# Shaping a minibinder for a bacterio-opsin activator-like protein

The surface to be covered runs along a helix of the target, a bacterio-opsin activator-like protein from Halobacteria, and spreads onto its N-terminal tail and a nearby strand and loops. It mixes hydrophobic side chains with polar groups and exposed backbone. The binder is an 82-residue protein with two helices.

Target sequence: MVVDSLSDGTRIAQLLASEVTGHEDAFSVLSVVDADADVEPTDDGALAYAVAADGERVAEVYVQPDRARVEFIAHLDVTADAASEAGLRVRPKAVRPPRTLVFVEDGAQVKWTLPAFRALVAALDAGDREE

Starting binder: EEEEEDEEEMRRLIFQLIILLDELEDASRNFRSFLRRVRRSGRPPSSDEVAVMIILFDYQISLVENIFRVIVALRRVVERQQ

The two are predicted to dock like this:
Amino acid sequence: MVVDSLSDGTRIAQLLASEVTGHEDAFSVLSVVDADADVEPTDDGALAYAVAADGERVAEVYVQPDRARVEFIAHLDVTADAASEAGLRVRPKAVRPPRTLVFVEDGAQVKWTLPAFRALVAALDAGDREE
Amino acid sequence: EEEEEDEEEMRRLIFQLIILLDELEDASRNFRSFLRRVRRSGRPPSSDEVAVMIILFDYQISLVENIFRVIVALRRVVERQQ
């Protein structure tokens, strides 16, 4: 086959970075940090980059050969709910601190992560006002 | 049957080209948006920002490479009909 749907984990993570950095109105508080432009996928996931809000990491993006994995570090319930409602595969990760894992298995699914990032931003704004 | 399969394949390949071009436009727009944010800071770009530029443009390169492969595939199908 000459061209197929985008299922390369590195390309999926690159597309996600494009969406997070490109939606200036929705994601202005977010930045991509600690990016490894030379990342090589691993079966367990190699860190491609993190996403930060006001200098604090709120998510990490890992690449596997055939998918990307987003690990949300903040606001786990709202991000899990939004990703699940959009149709993505979601798993809790019971580490300290806990994380929400969201699997992105082709390029079409990248846009399905954006509701989770919007929910994250909304929760960050609400928390800032409360404190 | 073989000719009908070729016609279906050509339609699929043209549709793939349209999709890839739409994706390239979106990627290019996002890259420009990122560059404008870097420019507005008024500071030299950081190592993180340069790494992001590489990531975003490498994705565009991959789209262009895929576009070329689809065009080559379309050429092969057209040549089979001759």
């Amino acid at each position: 086959m000459v061209v197929d749907s985008l299922s390369d984990g590195t390309r999926i993570a690159q597309l996600l970075a494009s969406e997070v950095t490109g939606h200036e109105d929705a994601f202005s508080v977010l930045s991509v940090v600690d990016a490894d432009a030379d990342v090589e996928p691993t079966d367990d996931g190699a860190l491609a980059y993190a996403v930060a809000a006001d200098g604090e990491r709120v998510a990490e993006v890992y690449v596997q050969p055939d998918r990307a994995r987003v690990e949300f570090i903040a606001h786990l319930d709202v991000t899990a709910d939004a990703a699940s409602e959009a149709g993505l595969r979601v798993r809790p990760k019971a580490v300290r601190p806990p994380r929400t894992l969201v699997f992105v298995e082709d390029g079409a699914q990248v846009k399905w992560t954006l509701p989770a990032f919007r929910a994250l931003v909304a929760a960050l704004d609400a928390g800032d006002r409360e404190e | 049957e073989e000719e009908e399969e070729d016609e279906e394949e050509m339609r699929r390949l043209i549709f793939q080209l349209i999709i890839l071009l739409d994706e390239l436009e979106d990627a290019s727009r996002n890259f420009r948006s990122f560059l404008r944010r870097v420019r507005r800071s008024g500071r030299p770009p950081s190592s993180d920002e340069v790494a992001v530029m590489i990531i975003l443009f490498d994705y565009q390169i991959s789209l262009v490479e895929n576009i070329f492969r689809v065009i080559v595939a379309l050429r092969r199908v057209v040549e089979r009909q001759q």

Every structure and binding outcome here is computed rather than measured. Each design applies a few swaps to the baseline, the best binder so far. Target residues are always marked as such, and all others belong to the binder.

## Q16Y, F34Y and L56H

Is the design with Q16Y, F34Y and L56H better, worse or tied?

Result: A predicted tie, so the starting binder remains the baseline.

On helix 2, H56 gives up leucine's contact with target A17 but hydrogen-bonds to target T21. On helix 1, Y34 rests on target T21 as phenylalanine does, while Y16 loses glutamine's bond to the backbone of target V3. Gains and losses may cancel.

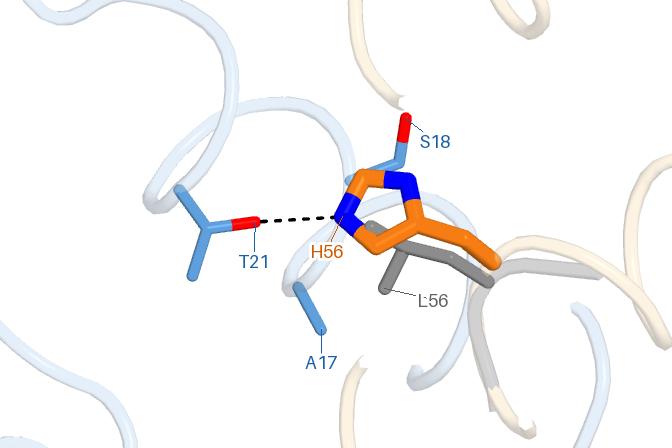
L56H beside target A17, S18 and T21, with the old side chain gray, the new one orange and target residues blue. Throughout, dashed lines are the polar contacts of just the one model drawn; the text counts only contacts that most of the models share.

## Q16Y and D58N

Would Q16Y with D58N be a gain or a loss for binding?

Result: Neither one, as modelled, and the baseline stays.

D58 forms a salt bridge with target R11 and a hydrogen bond with target Q14. Neutral N58 keeps neither, and Y16 only grazes the target's tail. The tie suggests that the charge at position 58 is dispensable.

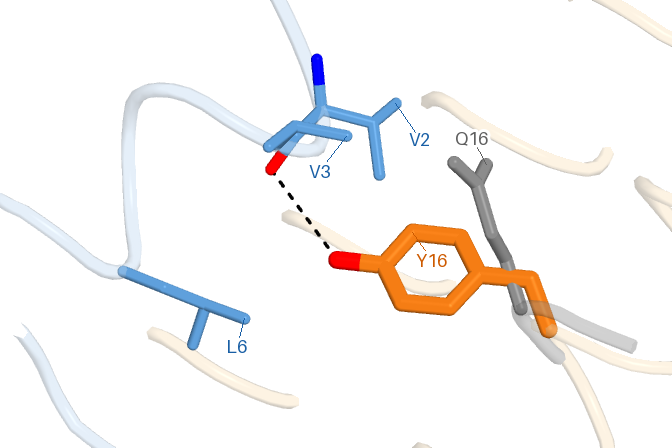
Q16Y beside target V2, V3 and L6.

## Q16Y and V70T

Do Q16Y and V70T reduce the binder's hold on the target?

Result: No, the predicted hold is about the same, and neither swap is kept.

V70, on helix 2, just brushes target V3, so a more polar threonine probably has little to lose. Y16 again finds no lasting partner to replace glutamine's backbone bond.

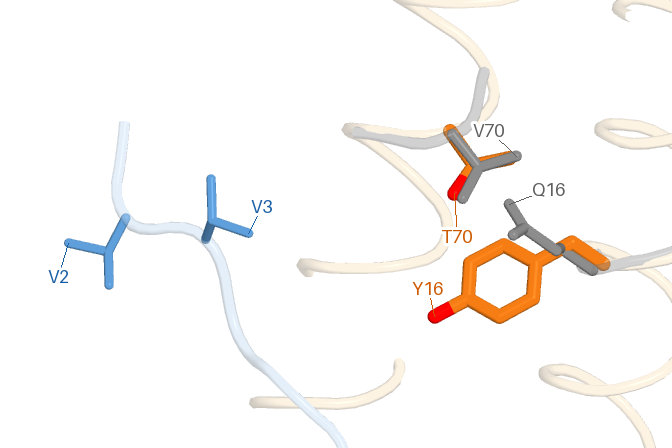
Q16Y and V70T near target V2 and V3.

## N30D and I55M

After N30D and I55M, how well does this binder bind?

Result: Far less well, by prediction, and the swaps are dropped.

In the baseline, N30 hydrogen-bonds to the side chain and backbone of target S18, while I55 lies against target Q14 and A37. The variant cannot be placed reliably, so its contacts are unknown. Aspartate lacks asparagine's hydrogen-bond donor and methionine is more flexible than isoleucine, and either could be responsible.

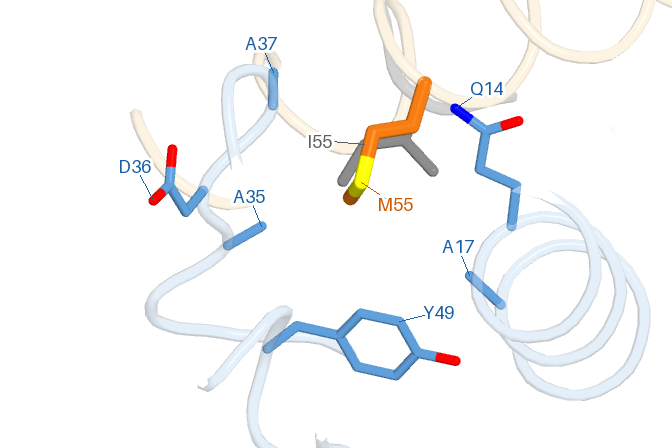
I55M laid onto the baseline's pose, near target Q14, A17, A37 and Y49.

## A51F and I55Y

Which label suits A51F with I55Y: better, worse or tie?

Result: Worse, by a large predicted margin, so the baseline stands.

Both swaps put aromatic rings on helix 2. F51 loses alanine's contact with target A35. Y55 reaches target A17 and Y49 but leaves target A37, as does neighbouring I54. The rings may be too bulky to let the helix settle against this loop.

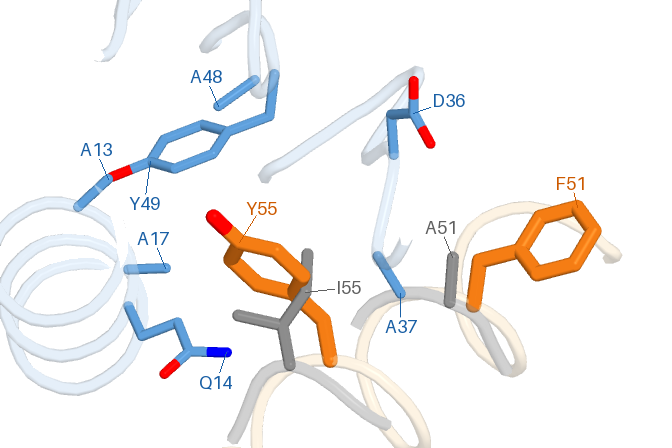
I55Y and A51F among target Q14, A17, A37 and Y49.

## R37M, I55L and D58N

Would R37M, I55L and D58N add up to a gain or a loss?

Result: A large predicted loss, and none is carried forward.

No dependable binding arrangement emerges. Methionine cannot reproduce the hydrogen bonds from R37 to the backbone of target T21 and L30, and leucine branches differently from I55. D58N has already appeared in a tie, so suspicion falls on the other two swaps.

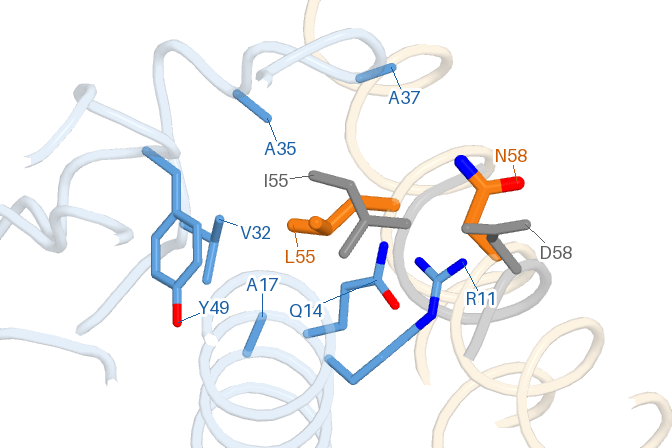
I55L and D58N near target R11, Q14, A17 and A37.

## Q16Y, Y59L and R76E

Do Q16Y, Y59L and R76E loosen the hold on the target?

Result: No, the predicted hold becomes firmer, and this design becomes the baseline.

The smaller L59 keeps tyrosine's contacts with target Q14 and L15 but releases target L6. Y16 now nestles against target V2, V3 and L6, hydrogen-bonding to target S5 and the backbone of target V2. Since Y16 never settles alongside Y59, leucine may make room for it, though no design isolates that effect. Position 76 stays off the interface. Elsewhere, D26 gains a salt bridge with target K111, while D58 loses its bridge to target R11.

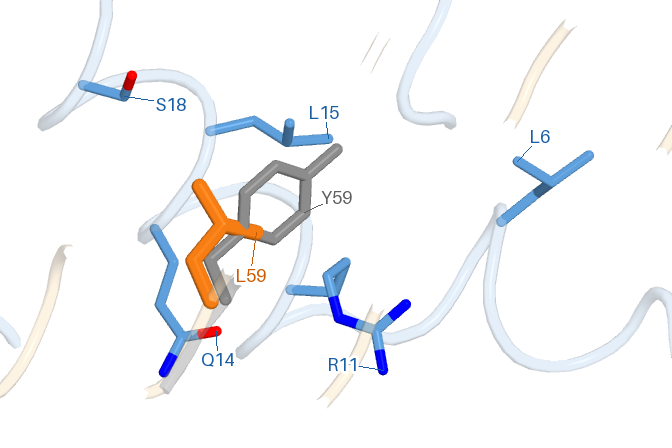
Y59L among target L6, Q14 and L15.

## E23Y and S33N

With E23Y and S33N added, how well does the binder bind?

Result: Probably better than before, according to the prediction, and both swaps join the baseline.

Both sit on helix 1. Where E23 leans only on target L15, Y23 also covers target L6 and G107 and hydrogen-bonds to the backbone of target A108. A ring plausibly suits this largely nonpolar patch better than a carboxylate does. N33 retains serine's bond to the backbone of target G22 and extends to target E24, so either swap may contribute.

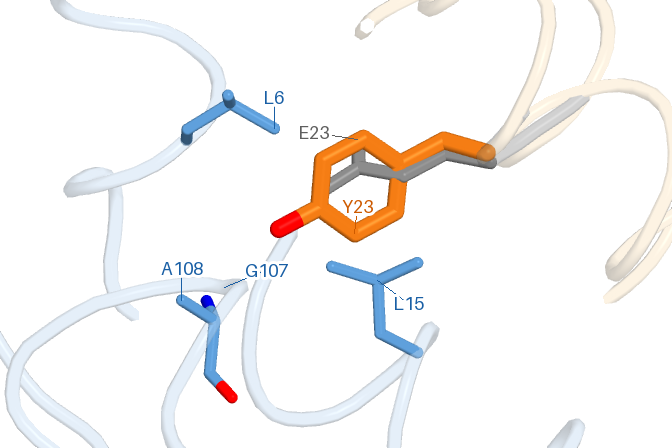
E23Y beside target L6, L15, G107 and A108.

## Y23W, N33H and D58T

Do Y23W, N33H and D58T come out better, worse or tied?

Result: Tied in predicted binding, leaving the baseline unchanged.

W23 covers the same patch as tyrosine without the bond to target A108. H33 still touches target G22 but no longer bonds to it, and T58 gives up the salt bridge to target R11. I55 regains contact with target Q14. Preserved packing may matter more here than these polar links.

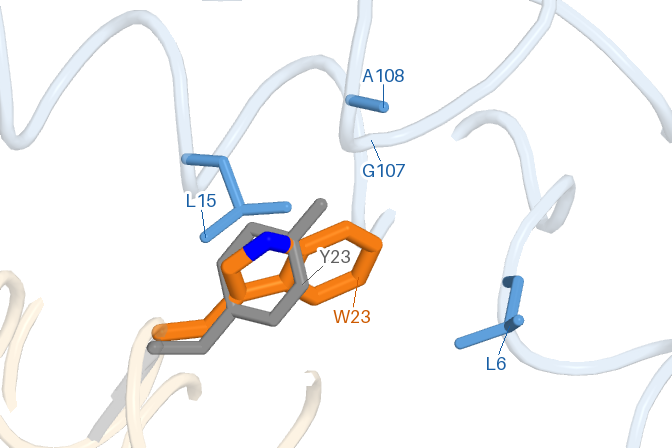
Y23W beside target L6, L15, G107 and A108.

## Y23W, L56H and I61A

Would binding gain or lose from Y23W, L56H and I61A?

Result: Neither, in the prediction, so these swaps are set aside.

Tryptophan again fills in for tyrosine, this time resting against target A108 as well. H56 trades contact with target A17 for a hydrogen bond to target T21. Position 61 has no lasting target contact with either side chain.

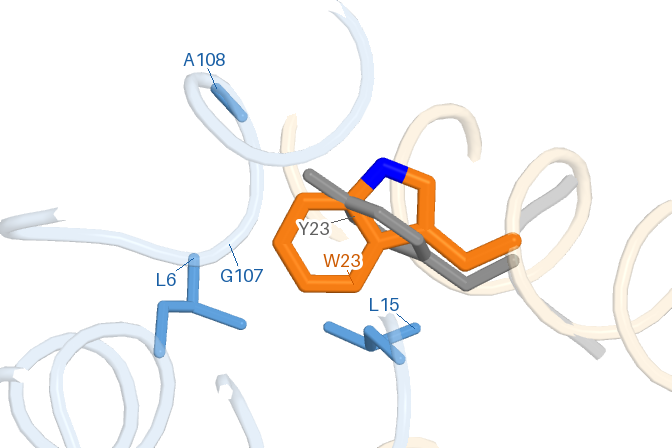
Y23W with target L6, L15, G107 and A108 around it.

## S62G and N66E

Do S62G and N66E weaken the binder's grip?

Result: No, the computed grip is firmer, and both swaps enter the baseline.

The swapped positions, both on helix 2, actually lose contacts. G62 lacks serine's hydrogen bond to target R11, and E66 abandons asparagine's bonds to target V2 and S5. The gains appear on helix 1, where R12 forms a salt bridge with target D4, L13 meets target V2, and Y16 lies against target D4. Releasing the target's tail from one helix may let it fit better against the other, but neither swap can be credited alone.

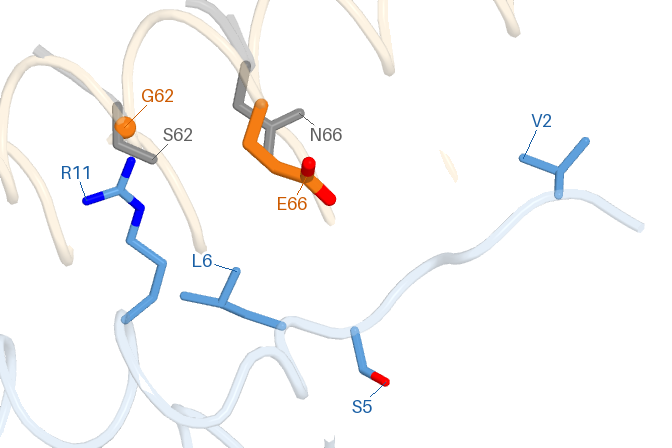
N66E and S62G near target V2, S5, L6 and R11.

## A27K and F34P

After A27K and F34P, how well does this binder bind?

Result: It is predicted to bind far less well, and the pair is discarded.

K27 presses on target S18, which alanine only skims, while P34 loses most of phenylalanine's contact with target T21. Proline lacks the backbone hydrogen that a helix relies on and may distort helix 1, though crowding by lysine is also possible. Farther along that helix, R12, L13 and Y16 all lose contacts with the target's tail.

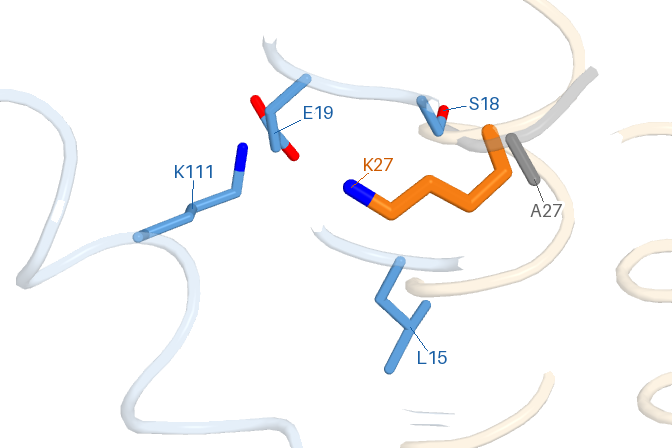
A27K near target L15, S18, E19 and K111.

## E8A and E49Q

Is the design with E8A and E49Q better, worse or tied?

Result: A computed tie, and the baseline keeps both glutamates.

Each swap removes a negative charge from a position that does not engage the target before or after. F34 loses its contact with target T21, with no evident cost.

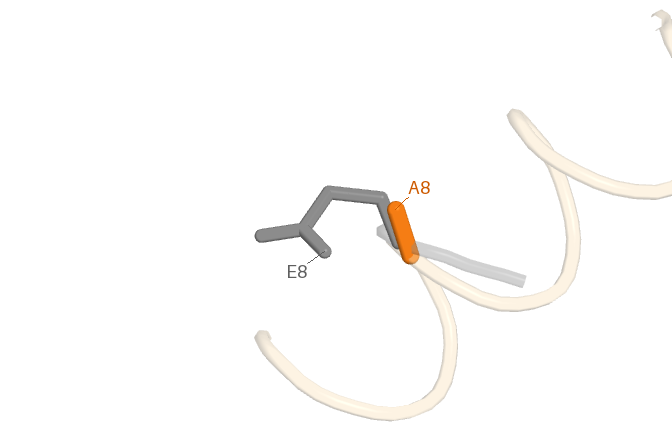
E8A, with no target residue close enough to be drawn.

## E9Q and D58N

Would E9Q with D58N be a gain or a loss?

Result: Neither one is predicted, so the baseline holds.

E9 only grazes target V2, and Q9 has no steady partner. N58 forfeits aspartate's bonds to target R11 and Q14, while I55 picks up contact with target Q14. Salt bridges near water often give little net benefit, which may explain the tolerance.

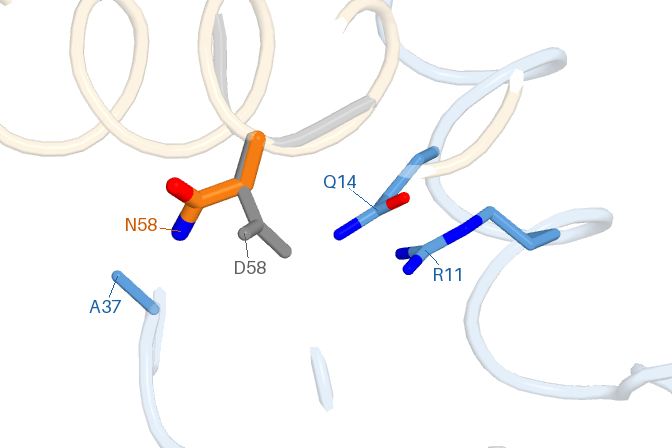
D58N beside target R11, Q14 and A37.

## E1S, L56H and E65A

Do E1S, L56H and E65A reduce the hold on the target?

Result: No, the modelled hold is essentially unaffected, and the baseline stays.

Position 1 is off the interface, and E65 has only a glancing contact with target R11 to lose. H56 again stays against target S18 and exchanges packing on target A17 for a bond to target T21, apparently an even trade.

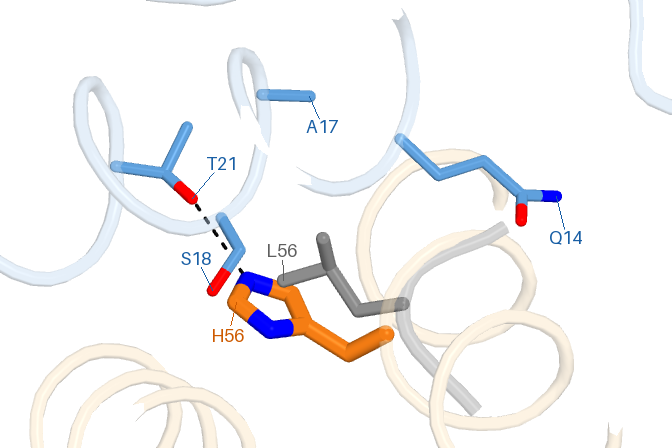
L56H among target Q14, A17, S18 and T21.

## S28K, F34Y and L56H

How well does the binder bind after S28K, F34Y and L56H?

Result: About as well as before, by prediction, so none is adopted.

Position 28 engages nothing on the target either way, Y34 preserves the ring's contact with target T21, and H56 makes its familiar exchange. R36 gains a salt bridge with target E24 as D58 loses its own with target R11, changes that may offset each other.

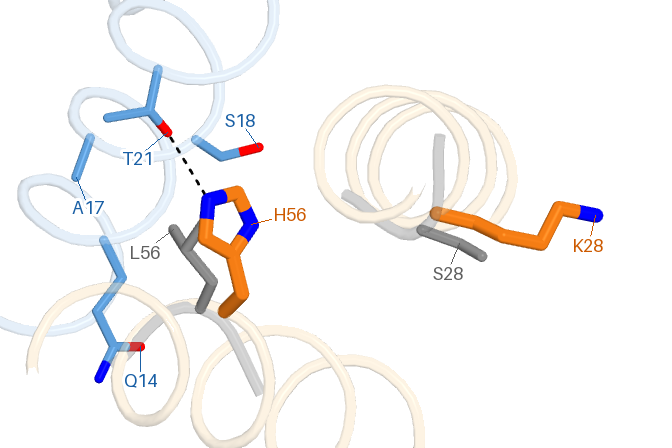
L56H and S28K, shown with target Q14, A17, S18 and T21.

## R37Q and D58N

Which label fits R37Q with D58N: better, worse or tie?

Result: Tie, as predicted binding changes little, and the baseline remains.

Q37 keeps arginine's hydrogen bond to the backbone of target T21 and also touches target E24. This suggests that donating a bond, which methionine cannot do, matters more here than positive charge. N58 again sheds the bonds to target R11 and Q14.

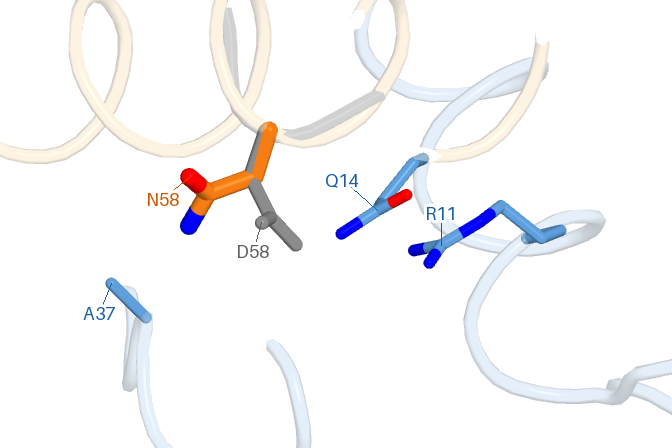
D58N near target R11, Q14 and A37.

## M53I and D58N

Would M53I and D58N bring a gain or a loss?

Result: Neither one, as computed, and neither swap is kept.

Position 53 makes no lasting target contact as methionine or isoleucine. N58 loses aspartate's polar links, while V52 gains contact with target T21 and I55 with target Q14, perhaps in compensation.

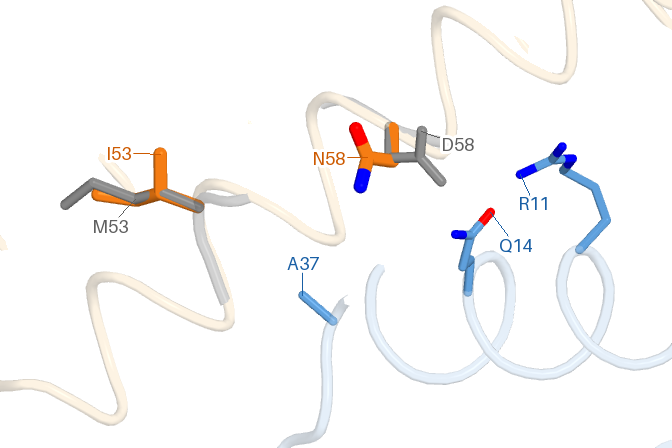
D58N and M53I, shown with target R11, Q14 and A37.

## The resulting binder

The best design carries Q16Y, E23Y, S33N, Y59L, S62G, N66E and R76E. It is predicted to bind far better than the starting binder, with a confidently modelled interface.

Final binder: EEEEEDEEEMRRLIFYLIILLDYLEDASRNFRNFLRRVRRSGRPPSSDEVAVMIILFDLQIGLVEEIFRVIVALREVVERQQ

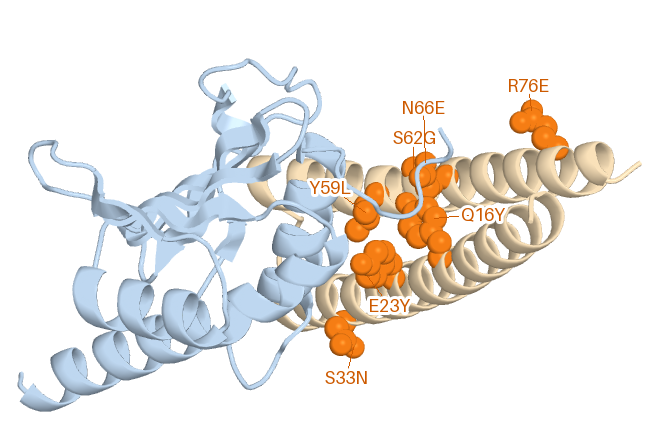
The whole final complex, with the target pale blue, the binder pale orange and side chains that differ from the start as orange spheres.

## What this target wants

At the target's tail, the predictions favor Y16 supported by R12 and L13, in a binder that also has L59, G62 and E66. They favor an aromatic ring at position 23, tyrosine or tryptophan, over target L6, L15 and G107. These swaps arrive in groups, so their individual shares remain uncertain.

Along the target's helix, the favored designs offer hydrogen-bond donors to its backbone: N30 at target S18, N33 at target G22, and arginine or glutamine at position 37 for target T21. Packing comes from phenylalanine or tyrosine at 34, leucine or histidine at 56, and leucine at 59. V52, I54 and I55 cover the target's strand and loop. The charge on D58 appears optional.

The predictions argue for keeping I55, since every design that changes it fares far worse, although always alongside other swaps. With the same caveat, they discourage aspartate at 30, methionine at 37, a bulky ring at 51, and lysine at 27 combined with proline at 34.